Designing an antibody against a gp18 domain protein

The binder, an antibody Fv, covers a surface of strands, loops and a terminal helix on a cyanophage baseplate Pam3 plug gp18 domain-containing protein from Gammaproteobacteria. All structures and binding effects here are predictions and may be mistaken.

Target: MYKIKLKSMPYQEFHFTIRDCKLRVTLRYNSIGTQWFMDVYDVKKQKVIVQGAALVVGTPILWRSPTEYYFYLTDEEQLGLDPIFMDDLDSRCVLHVGLKSEVLDEAI

Starting antibody: VH: QVQLVQSGAEVKKPGSSVKVSCKASGGSLRYRAVSWVRQAPGQGLEWMGGIISLLDKINYAQKFQGRVTITADESSAYMELSSLRSEDTAVYYCATSELFFSFYRFAYWGQGTLVTVSS VL: DIQMTQSPSTLSASVGDRVTITCRASQNIKKNLAWYQQKPGKAPNLLIYKADTLNTGVPSRFSGSGSGTEFTLTISSLQPDDLATYYCQQDRKPPTFGQGTKVEVK

The predicted pose of the binder on its target:
């Protein structure tokens, strides 16, 4: 898995490539609901992968989707706390991206 | 956050079986690998096997293949060791890891269960 | 299976001493190594993973180094709370442990 460097900003957007997929990822903070959401767009396929996925610690995002990749959010203080403040993504919560095949290959 | 509580100590006769339980609180075992590690008195640590519930995968150490059975549900894991011998006298630990980083990085451990096999 | 060999088996040291424990793997394991501390009557406790990364809550006097086949755990200034047995472990399948290093009071 790779770490994605994030900022304490209520809207942030970044691109990266994984397994020949060029992804545009958007993170949005909802100050009313105190939640972070993620949108994923596949630039090459011109396809929306997901909109409004809640950033929740310890549950893989897109694991059940037909993608080769998934996202995983950690709490580096090991309290199991979802990001509810704008600055939680700056240090306490870390977003990772990984390949499902690497998890499955380790199991064998 | 995850806490692992194991079943109590047991005294067994040679040739019998023992089943040790490991209950998770403060979290689910769904996205975790659960392993069983034993330690004979005065000896080191020995991995016996583990279960990865998300992938329906169970791995056994070759030494214990055929004698050990590992199962799990969302909140508990179980290890059963059959055909007990005096050499099986040990403390048995359950240990968990976060599945997506490593199956065998044991970040959380149960308190251990002493199994004594008396002849 | 990958054999893990620790040295020394037993180490006598005084409070305040710098303590070094070595672990060798029978084949290249990159940085796939963890260190555990175990006190008598207690379960092991994860100190270091990926050879050099401190686990949450571990005092900064603990450090790890190495890659490939040779690895080192260092305690920069031994405290009374550090008197324990230490195990290295490679974390690939099947996971294997070193035989342990007991740290005793001199």
């Amino acid at each position: 898995m790779y770490k994605i460097k994030l900022k304490s900003m209520p809207y942030q957007e970044f691109h990266f490539t994984i397994r020949d997929c060029k992804l545009r990822v958007t993170l949005r903070y909802n100050s009313i609901g105190t939640q972070w959401f993620m949108d994923v767009y596949d630039v090459k396929k011109q396809k929306v992968i997901v909109q409004g996925a809640a950033l929740v610690v310890g549950t893989p995002i897109l694991w059940r989707s037909p993608t080769e990749y998934y996202f995983y959010l950690t709490d580096e203080e090991q309290l199991g706390l979802d990001p509810i403040f704008m600055d939680d993504l700056d240090s306490r919560c870390v977003l990772h991206v990984g390949l499902k095949s690497e998890v499955l290959d380790e199991a064998i | 956050q995850v806490q692992l509580v194991q079943s109590g100590a047991e005294v067994k006769k040679p040739g019998s079986s023992v089943k040790v339980s490991c209950k998770a609180s403060g979290g689910s075992l769904r996205y975790r690998a659960v392993s069983w590690v034993r330690q004979a008195p005065g000896q080191g640590l020995e991995w016996m096997g583990g279960i990865i519930s998300l992938l329906d995968k169970i791995n056994y150490a070759q030494k214990f293949q055929g004698r050990v059975t590992i199962t799990a549900d969302e909140s508990s894991a179980y290890m059963e060791l059959s055909s007990l011998r005096s050499e099986d006298t040990a403390v048995y630990y359950c240990a968990t890891s976060e599945l997506f980083f490593s199956f065998y990085r044991f970040a959380y451990w149960g308190q251990g269960t002493l199994v004594t096999v008396s002849s | 299976d990958i054999q893990m060999t620790q040295s020394p088996s037993t180490l006598s040291a005084s409070v305040g001493d710098r303590v070094t424990i070595t672990c060798r793997a029978s084949q290249n394991i990159k940085k796939n190594l963890a260190w555990y501390q175990q006190k008598p009557g207690k379960a092991p406790n994860l100190l270091i993973y990926k050879a050099d990364t401190l686990n949450t809550g571990v005092p900064s006097r603990f450090s790890g180094s190495g890659s490939g086949t040779e690895f080192t755990l260092t305690i920069s200034s031994l405290q009374p709370d550090d008197l324990a047995t230490y195990y290295c472990q490679q974390d690939r399948k099947p996971p294997t442990f070193g035989q342990g290093t007991k740290v005793e009071v001199k």

Numbering runs sequentially along each chain. Antibody residues are marked VH or VL; unmarked residues are the target's. Each round mutates the parent, the best design so far, and is compared with it.

1. What do VH Tyr31Lys, VH Glu98Asp, VH Phe101Asp and VL Asn55Asp do? In the parent, VH Tyr31 rests on Thr59 and Pro60, VH Glu98 hydrogen-bonds to Tyr72, VH Phe101 meets Met1, Tyr72, Thr74 and His96, and VL Asn55 grazes Gln78. Result: Predicted binding hardly changes, and the parent stays. The antibody shifts, and new backbone hydrogen bonds, VH Lys31 to Val57 and VH Asp101 to Met1, may offset lost packing.

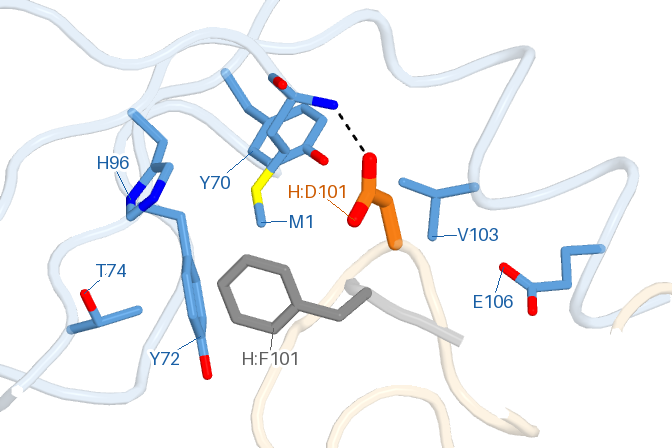
VH Phe101Asp near Met1, Tyr72 and His96, with the old side chain gray, the new orange and target residues blue. Each close-up shows one of several predicted models, with close polar atoms joined by dashes; some don't hold up in repeat predictions, and the text doesn't count them.

2. How do VH Phe100Leu, VH Tyr108His and VL Arg92Thr fare? VH Phe100 sits among Met1, Pro60, Trp63, Tyr70, Tyr72 and Val103, VH Tyr108 brushes Gln78, and VL Arg92 salt-bridges Glu106. Result: The set is predicted to weaken binding. Leucine reaches only Tyr70, Tyr72 and Val103, and the salt bridge disappears; either loss could matter.

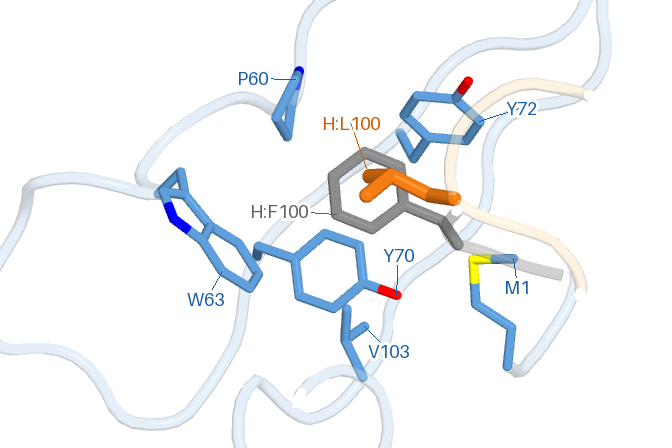
VH Phe100Leu among Pro60, Trp63, Tyr70 and Tyr72.

3. What about VH Leu54Phe, VH Phe103Lys and VL Thr56Gln? VH Leu54 touches Trp63, VH Phe103 lies against Val103, Glu106 and Ala107, and VL Thr56 hydrogen-bonds to Gln78. Result: Binding is predicted to hold steady, so the parent remains. VH Phe54 adds Pro60 and VH Lys103 salt-bridges Glu106, perhaps balancing lost helix packing and the Gln78 bond.

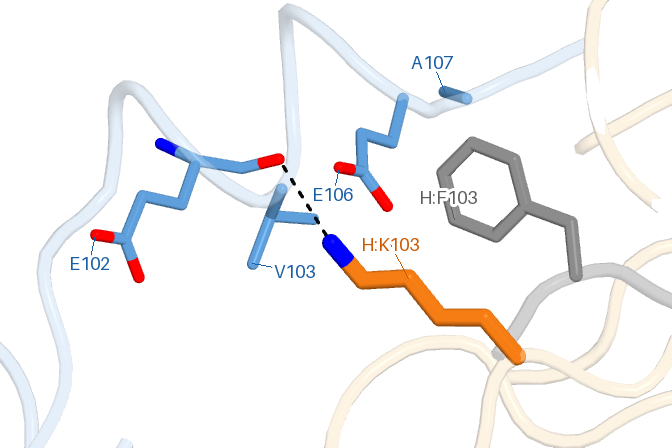
VH Phe103Lys beside Val103, Glu106 and Ala107.

4. What follows from VH Leu55Ile, VH Leu99Gly, VH Phe103His and VL Thr56Ile? VH Leu55 touches Leu104, VH Leu99 has no stable partner, VH Phe103 lines the helix, and VL Thr56 meets Gln78. Result: This variant is less likely to bind, by the model. Both isoleucines gain neighbours, but VH His103 loses Val103 and the backbone bond to Glu106, a plausible cost.

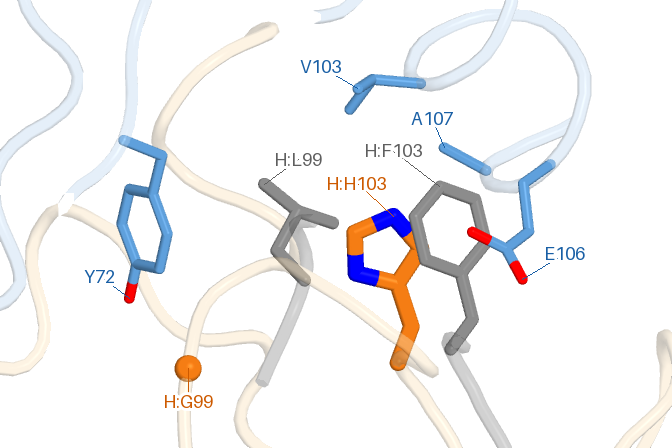
VH Phe103His and VH Leu99Gly with Tyr72, Val103 and Glu106.

5. What happens with VH Tyr31Ser, VH Phe103Lys and VL Arg92Asn? The old residues contact Thr59 and Pro60, the helix, and Glu106, respectively. Result: The combination is predicted to diminish binding. The antibody shifts, and neither VH Lys103 nor VL Asn92 holds the target. The lysine's salt bridge from round 3 apparently depends on its surroundings.

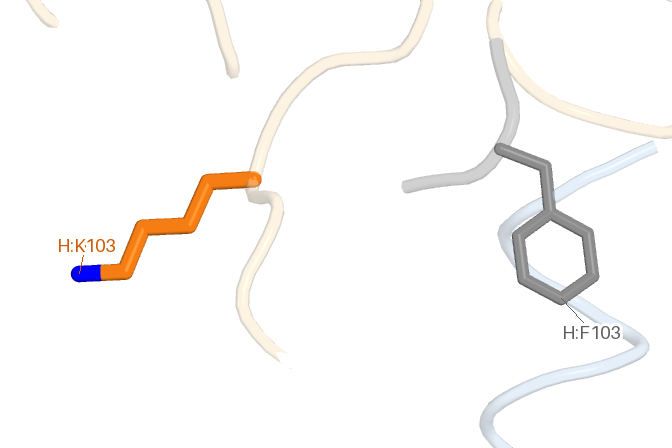
VH Phe103Lys, with the old binder overlaid on the new pose.

6. How do VH Leu54Thr, VH Phe100Trp and VH Phe101Leu compare? VH Leu54 touches Trp63, while the two phenylalanines flank Tyr72. Result: They are predicted to weaken binding sharply. No reliable placement emerges, so any explanation is tentative, but tryptophan may be too bulky for this hydrophobic patch.

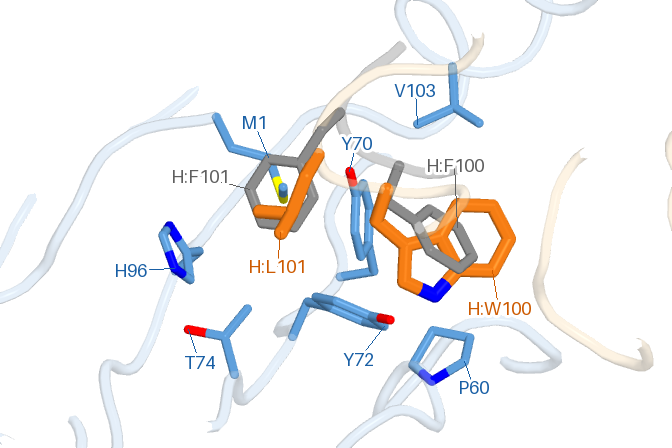
VH Phe100Trp and VH Phe101Leu around Tyr70, Tyr72 and His96.

7. What do VH Tyr31Glu, VH Leu54Phe, VH Leu99Tyr and VL Lys93Arg bring? VH Tyr31 covers Thr59 and Pro60, VH Leu54 meets Trp63, VH Leu99 lacks a partner, and VL Lys93 bonds to Ile108's backbone. Result: They are predicted to strengthen binding and become part of the parent. VH Glu31 hydrogen-bonds to Thr59, VH Phe54 spans Pro60 and Trp63, and VH Tyr99 settles on Tyr72 and Thr74. Broader aromatic packing probably helps. VL Arg93 keeps the backbone bond, while VH Glu98 trades Tyr72 for Gln78.

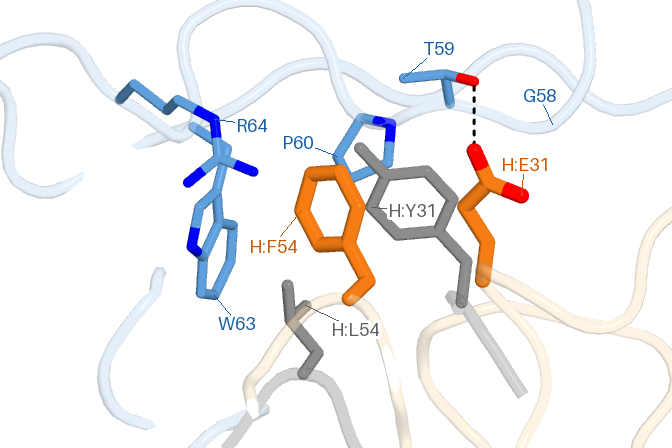
VH Tyr31Glu and VH Leu54Phe near Thr59, Pro60 and Trp63.

8. What about VH Glu98Asn, VH Ser102Leu and VH Tyr108Leu? VH Glu98 rests against Gln78; the others only skim Glu106 and Gln78, respectively. Result: The model makes this design less likely to bind. The shorter asparagine scarcely reaches Gln78 and neither leucine finds a partner, so lost peripheral contact may be responsible.

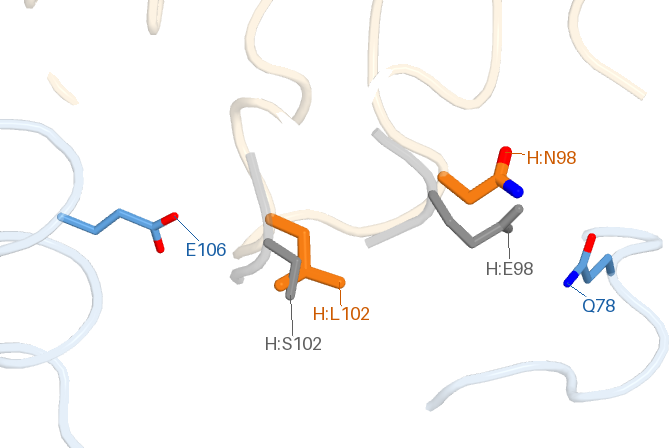
VH Glu98Asn and VH Ser102Leu with Gln78 and Glu106.

9. How do VH Glu98Asp, VH Phe103Tyr and VH Tyr104Thr fare? VH Glu98 meets Gln78, VH Phe103 lines the helix, and VH Tyr104 grazes Glu106 and Ala107. Result: Together they are predicted to diminish binding greatly. The complex is too uncertain to read, though an added hydroxyl near Val103 could be costly to bury.

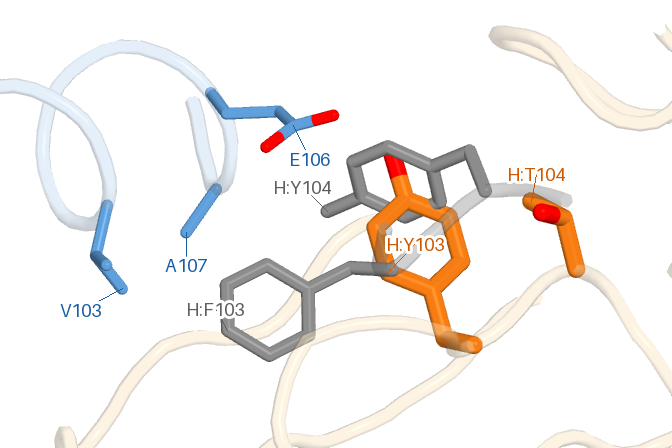
VH Phe103Tyr and VH Tyr104Thr beside Val103, Glu106 and Ala107.

10. What comes of VH Phe103Leu, VH Tyr104Trp and VL Pro94Gly? VH Phe103 covers Val103, Glu106 and Ala107, VH Tyr104 only brushes the helix, and VL Pro94 has no lasting contact. Result: The trio is predicted to boost binding and is carried forward. Leucine preserves the helix contacts, so a ring seems unnecessary there. New backbone hydrogen bonds, VH Trp104 to Glu106 and VH Asn59 to Ile108, may explain the gain.

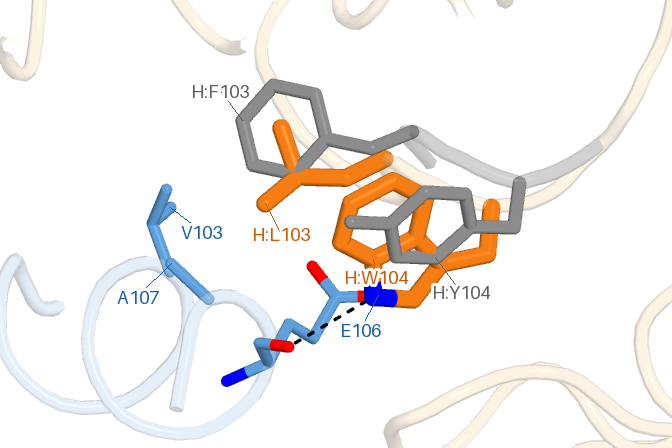
VH Phe103Leu and VH Tyr104Trp beside Val103, Glu106 and Ala107.

11. What do VH Ile52Phe, VH Leu55Ser, VH Leu103Asn and VH Tyr108Thr do? VH Leu55 touches Trp63 and Leu104, VH Leu103 lines the helix, and VH Ile52 and VH Tyr108 skim Ala107 and Gln78. Result: The variant is far less likely to bind, by the model, with no dependable pose. Replacing both leucines with polar residues probably leaves hydrophobic surface uncovered.

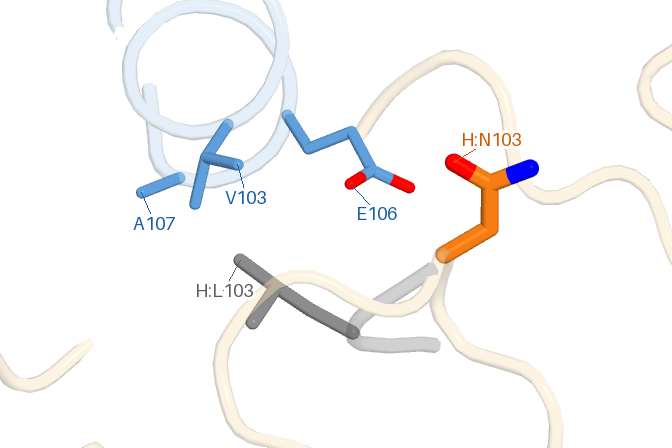
VH Leu103Asn, overlaid on the parent's pose, near Val103 and Ala107.

12. What happens with VH Asn59Tyr, VH Tyr99Arg and VH Phe100Thr? VH Asn59 bonds to the backbone of Ala107 and Ile108, VH Tyr99 covers Tyr72 and Thr74, and VH Phe100 fills the patch around Trp63. Result: These are predicted to weaken binding severely. The placement is unresolved, but removing both rings beside Tyr72 is a likely cause.

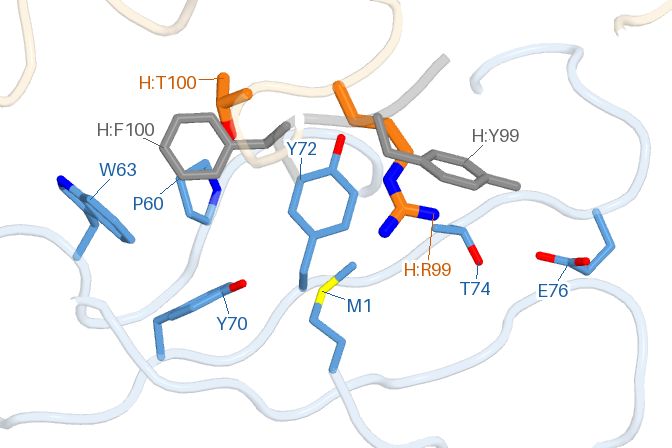
VH Phe100Thr and VH Tyr99Arg near Trp63, Tyr72 and Thr74.

13. How do VH Ser102Glu, VH Trp104His, VL Lys31Asp and VL Pro95Val compare? Both VH residues hydrogen-bond to Glu106; neither VL residue holds the target. Result: The set is predicted to diminish binding substantially. The antibody shifts and both bonds vanish. The new glutamate may be repelled by Glu106, and histidine offers less surface than tryptophan.

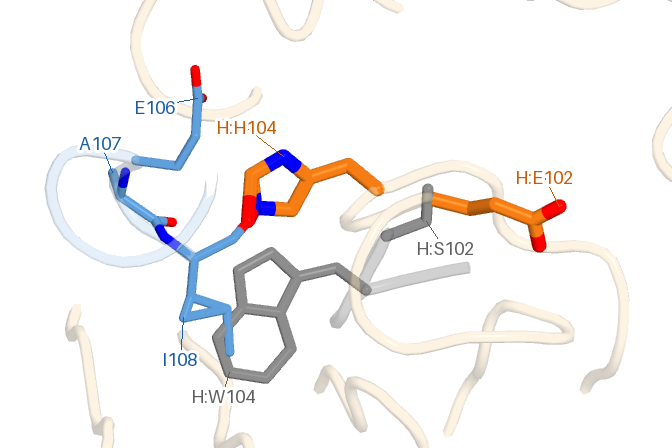
VH Trp104His and VH Ser102Glu near Glu106 and Ala107.

14. What follows from VH Glu98Gly, VL Thr53Asn and VL Arg93Lys? VH Glu98 meets Gln78, VL Thr53 has no partner, and VL Arg93 now only grazes Asp105, Glu106 and Ile108. Result: By the model, this design is much less likely to bind. VL contacts hardly change, but the Gln78 contact goes and VH Leu103 leaves Val103. Glycine may loosen the CDR-H3 loop.

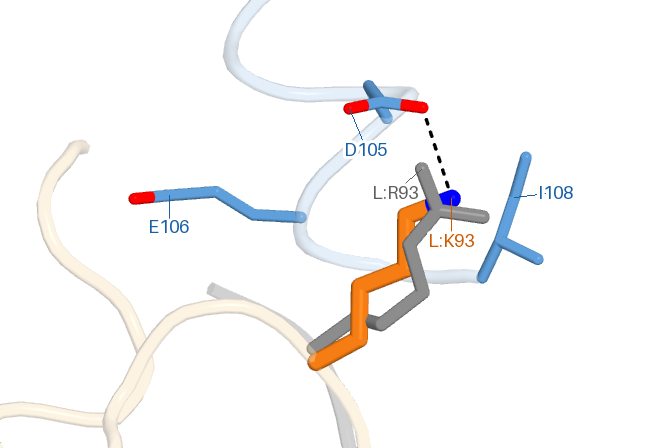
VL Arg93Lys near Asp105, Glu106 and Ile108.

15. What about VH Phe54Leu, VH Leu55Thr, VH Tyr99Asp and VH Leu103Pro? The first two old residues share Trp63, VH Tyr99 covers Tyr72, and VH Leu103 lines the helix. Result: They are predicted to weaken binding drastically, and no trustworthy pose appears. Each trims hydrophobic packing surface, and proline may disrupt the backbone bond to Glu106.

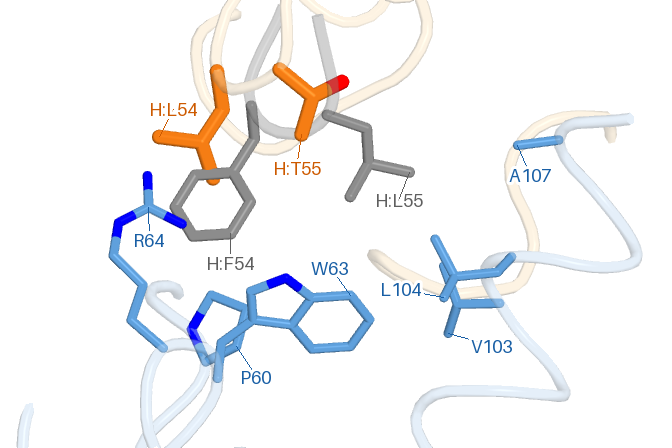
VH Phe54Leu and VH Leu55Thr, overlaid on the parent's pose, near Pro60, Trp63 and Leu104.

16. How do VH Phe54Tyr, VH Leu55Ser and VH Phe100Pro fare? All three old residues touch Trp63, and VH Phe100 also makes a backbone hydrogen bond to Tyr72. Result: The combination is predicted to diminish binding steeply. Its geometry is uncertain, but proline lacks both the aromatic ring and a backbone hydrogen to donate.

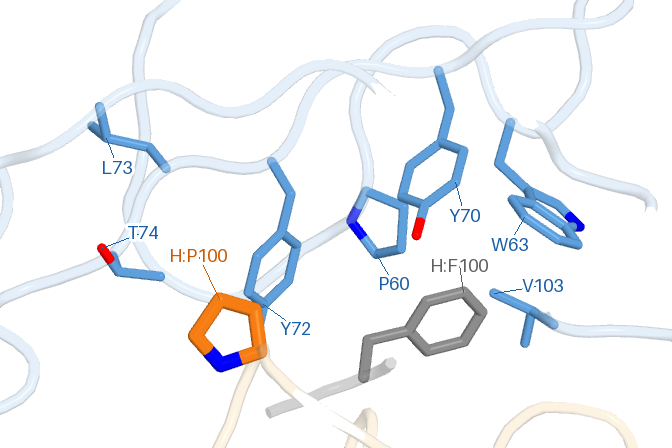
VH Phe100Pro, overlaid on the parent's pose, among Trp63, Tyr70 and Tyr72.

17. What do VH Ser97Asn, VL Lys31Asp and VL Arg93Lys bring? Only VL Arg93 touches the target, and lightly. Result: The variant is more likely to bind, by the model, and becomes the parent. None of the new residues makes firm contact, so the cause is unclear. Indirectly, VH Tyr99 gains a bond to Asp75's backbone and VH Phe101 regains Thr74. Both VL mutations appeared in earlier setbacks, which shows why a group's outcome cannot condemn each member.

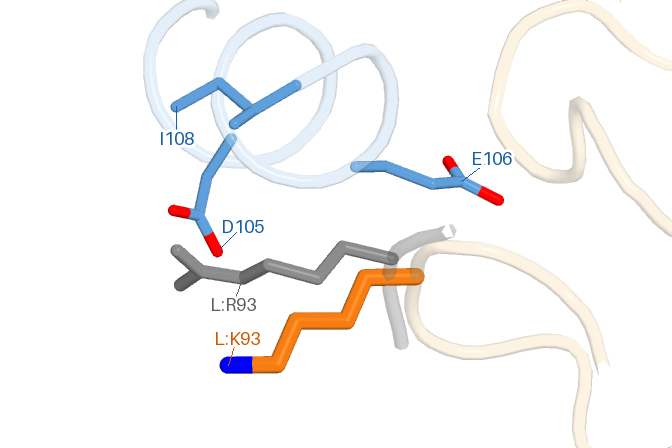
VL Arg93Lys beside Asp105, Glu106 and Ile108.

18. What comes of VH Phe54Tyr, VH Asn59Gly, VH Glu98Tyr and VH Ser102Thr? In order, the old residues cover Pro60 and Trp63, bond to Ala107 and Ile108, meet Gln78, and skim Glu106. Result: The set is predicted to weaken binding. VH Tyr54 adds Arg64 and VH Tyr98 keeps Gln78, but the hydrogen bonds from VH Asn59 and VH Leu103 disappear, probably loosening the hold on the target's tail.

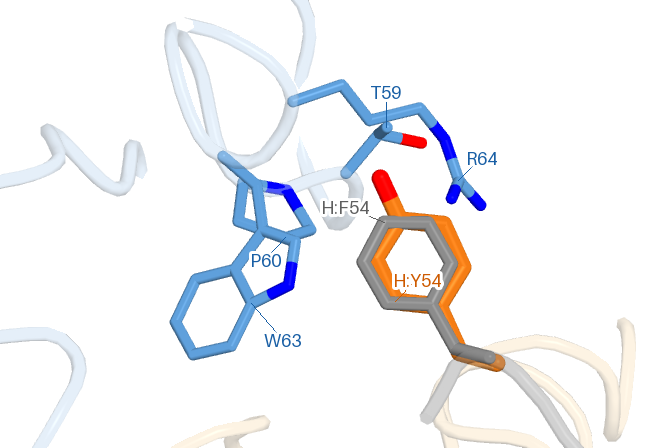
VH Phe54Tyr near Pro60, Trp63 and Arg64.

The best design is that of round 17. It combines the mutations of rounds 7, 10 and 17, with VL Lys93 restored, and is predicted to bind far better than the start, through a confidently modelled interface.

Final antibody: VH: QVQLVQSGAEVKKPGSSVKVSCKASGGSLRERAVSWVRQAPGQGLEWMGGIISFLDKINYAQKFQGRVTITADESSAYMELSSLRSEDTAVYYCATNEYFFSLWRFAYWGQGTLVTVSS VL: DIQMTQSPSTLSASVGDRVTITCRASQNIKDNLAWYQQKPGKAPNLLIYKADTLNTGVPSRFSGSGSGTEFTLTISSLQPDDLATYYCQQDRKGPTFGQGTKVEVK

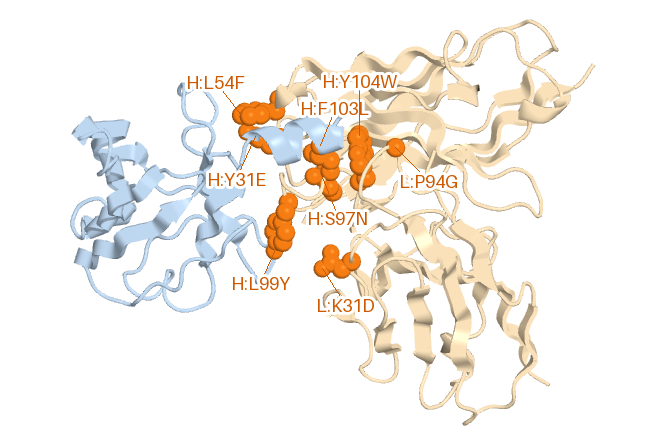
The final complex, target pale blue and antibody pale orange, with side chains that differ from the start as orange spheres.

Because mutations came in groups, the lessons are inferences. The predictions favor aromatic and hydrophobic cover for the patch around Pro60, Trp63 and Tyr72: VH Phe54, VH Leu55, VH Tyr99 and above all VH Phe100, with VH Phe101 alongside. On the terminal helix, they favor hydrophobic VH Leu103 and large VH Trp104, both bonding to Glu106. Around the rim, they favor polar VH Glu31 at Thr59, VH Glu98 at Gln78 and VH Asn59 at the tail's backbone. They argue against replacing VH Phe100, small polar residues at VH 55, proline at VH 100 or 103, and glycine at VH 59, 98 or 99.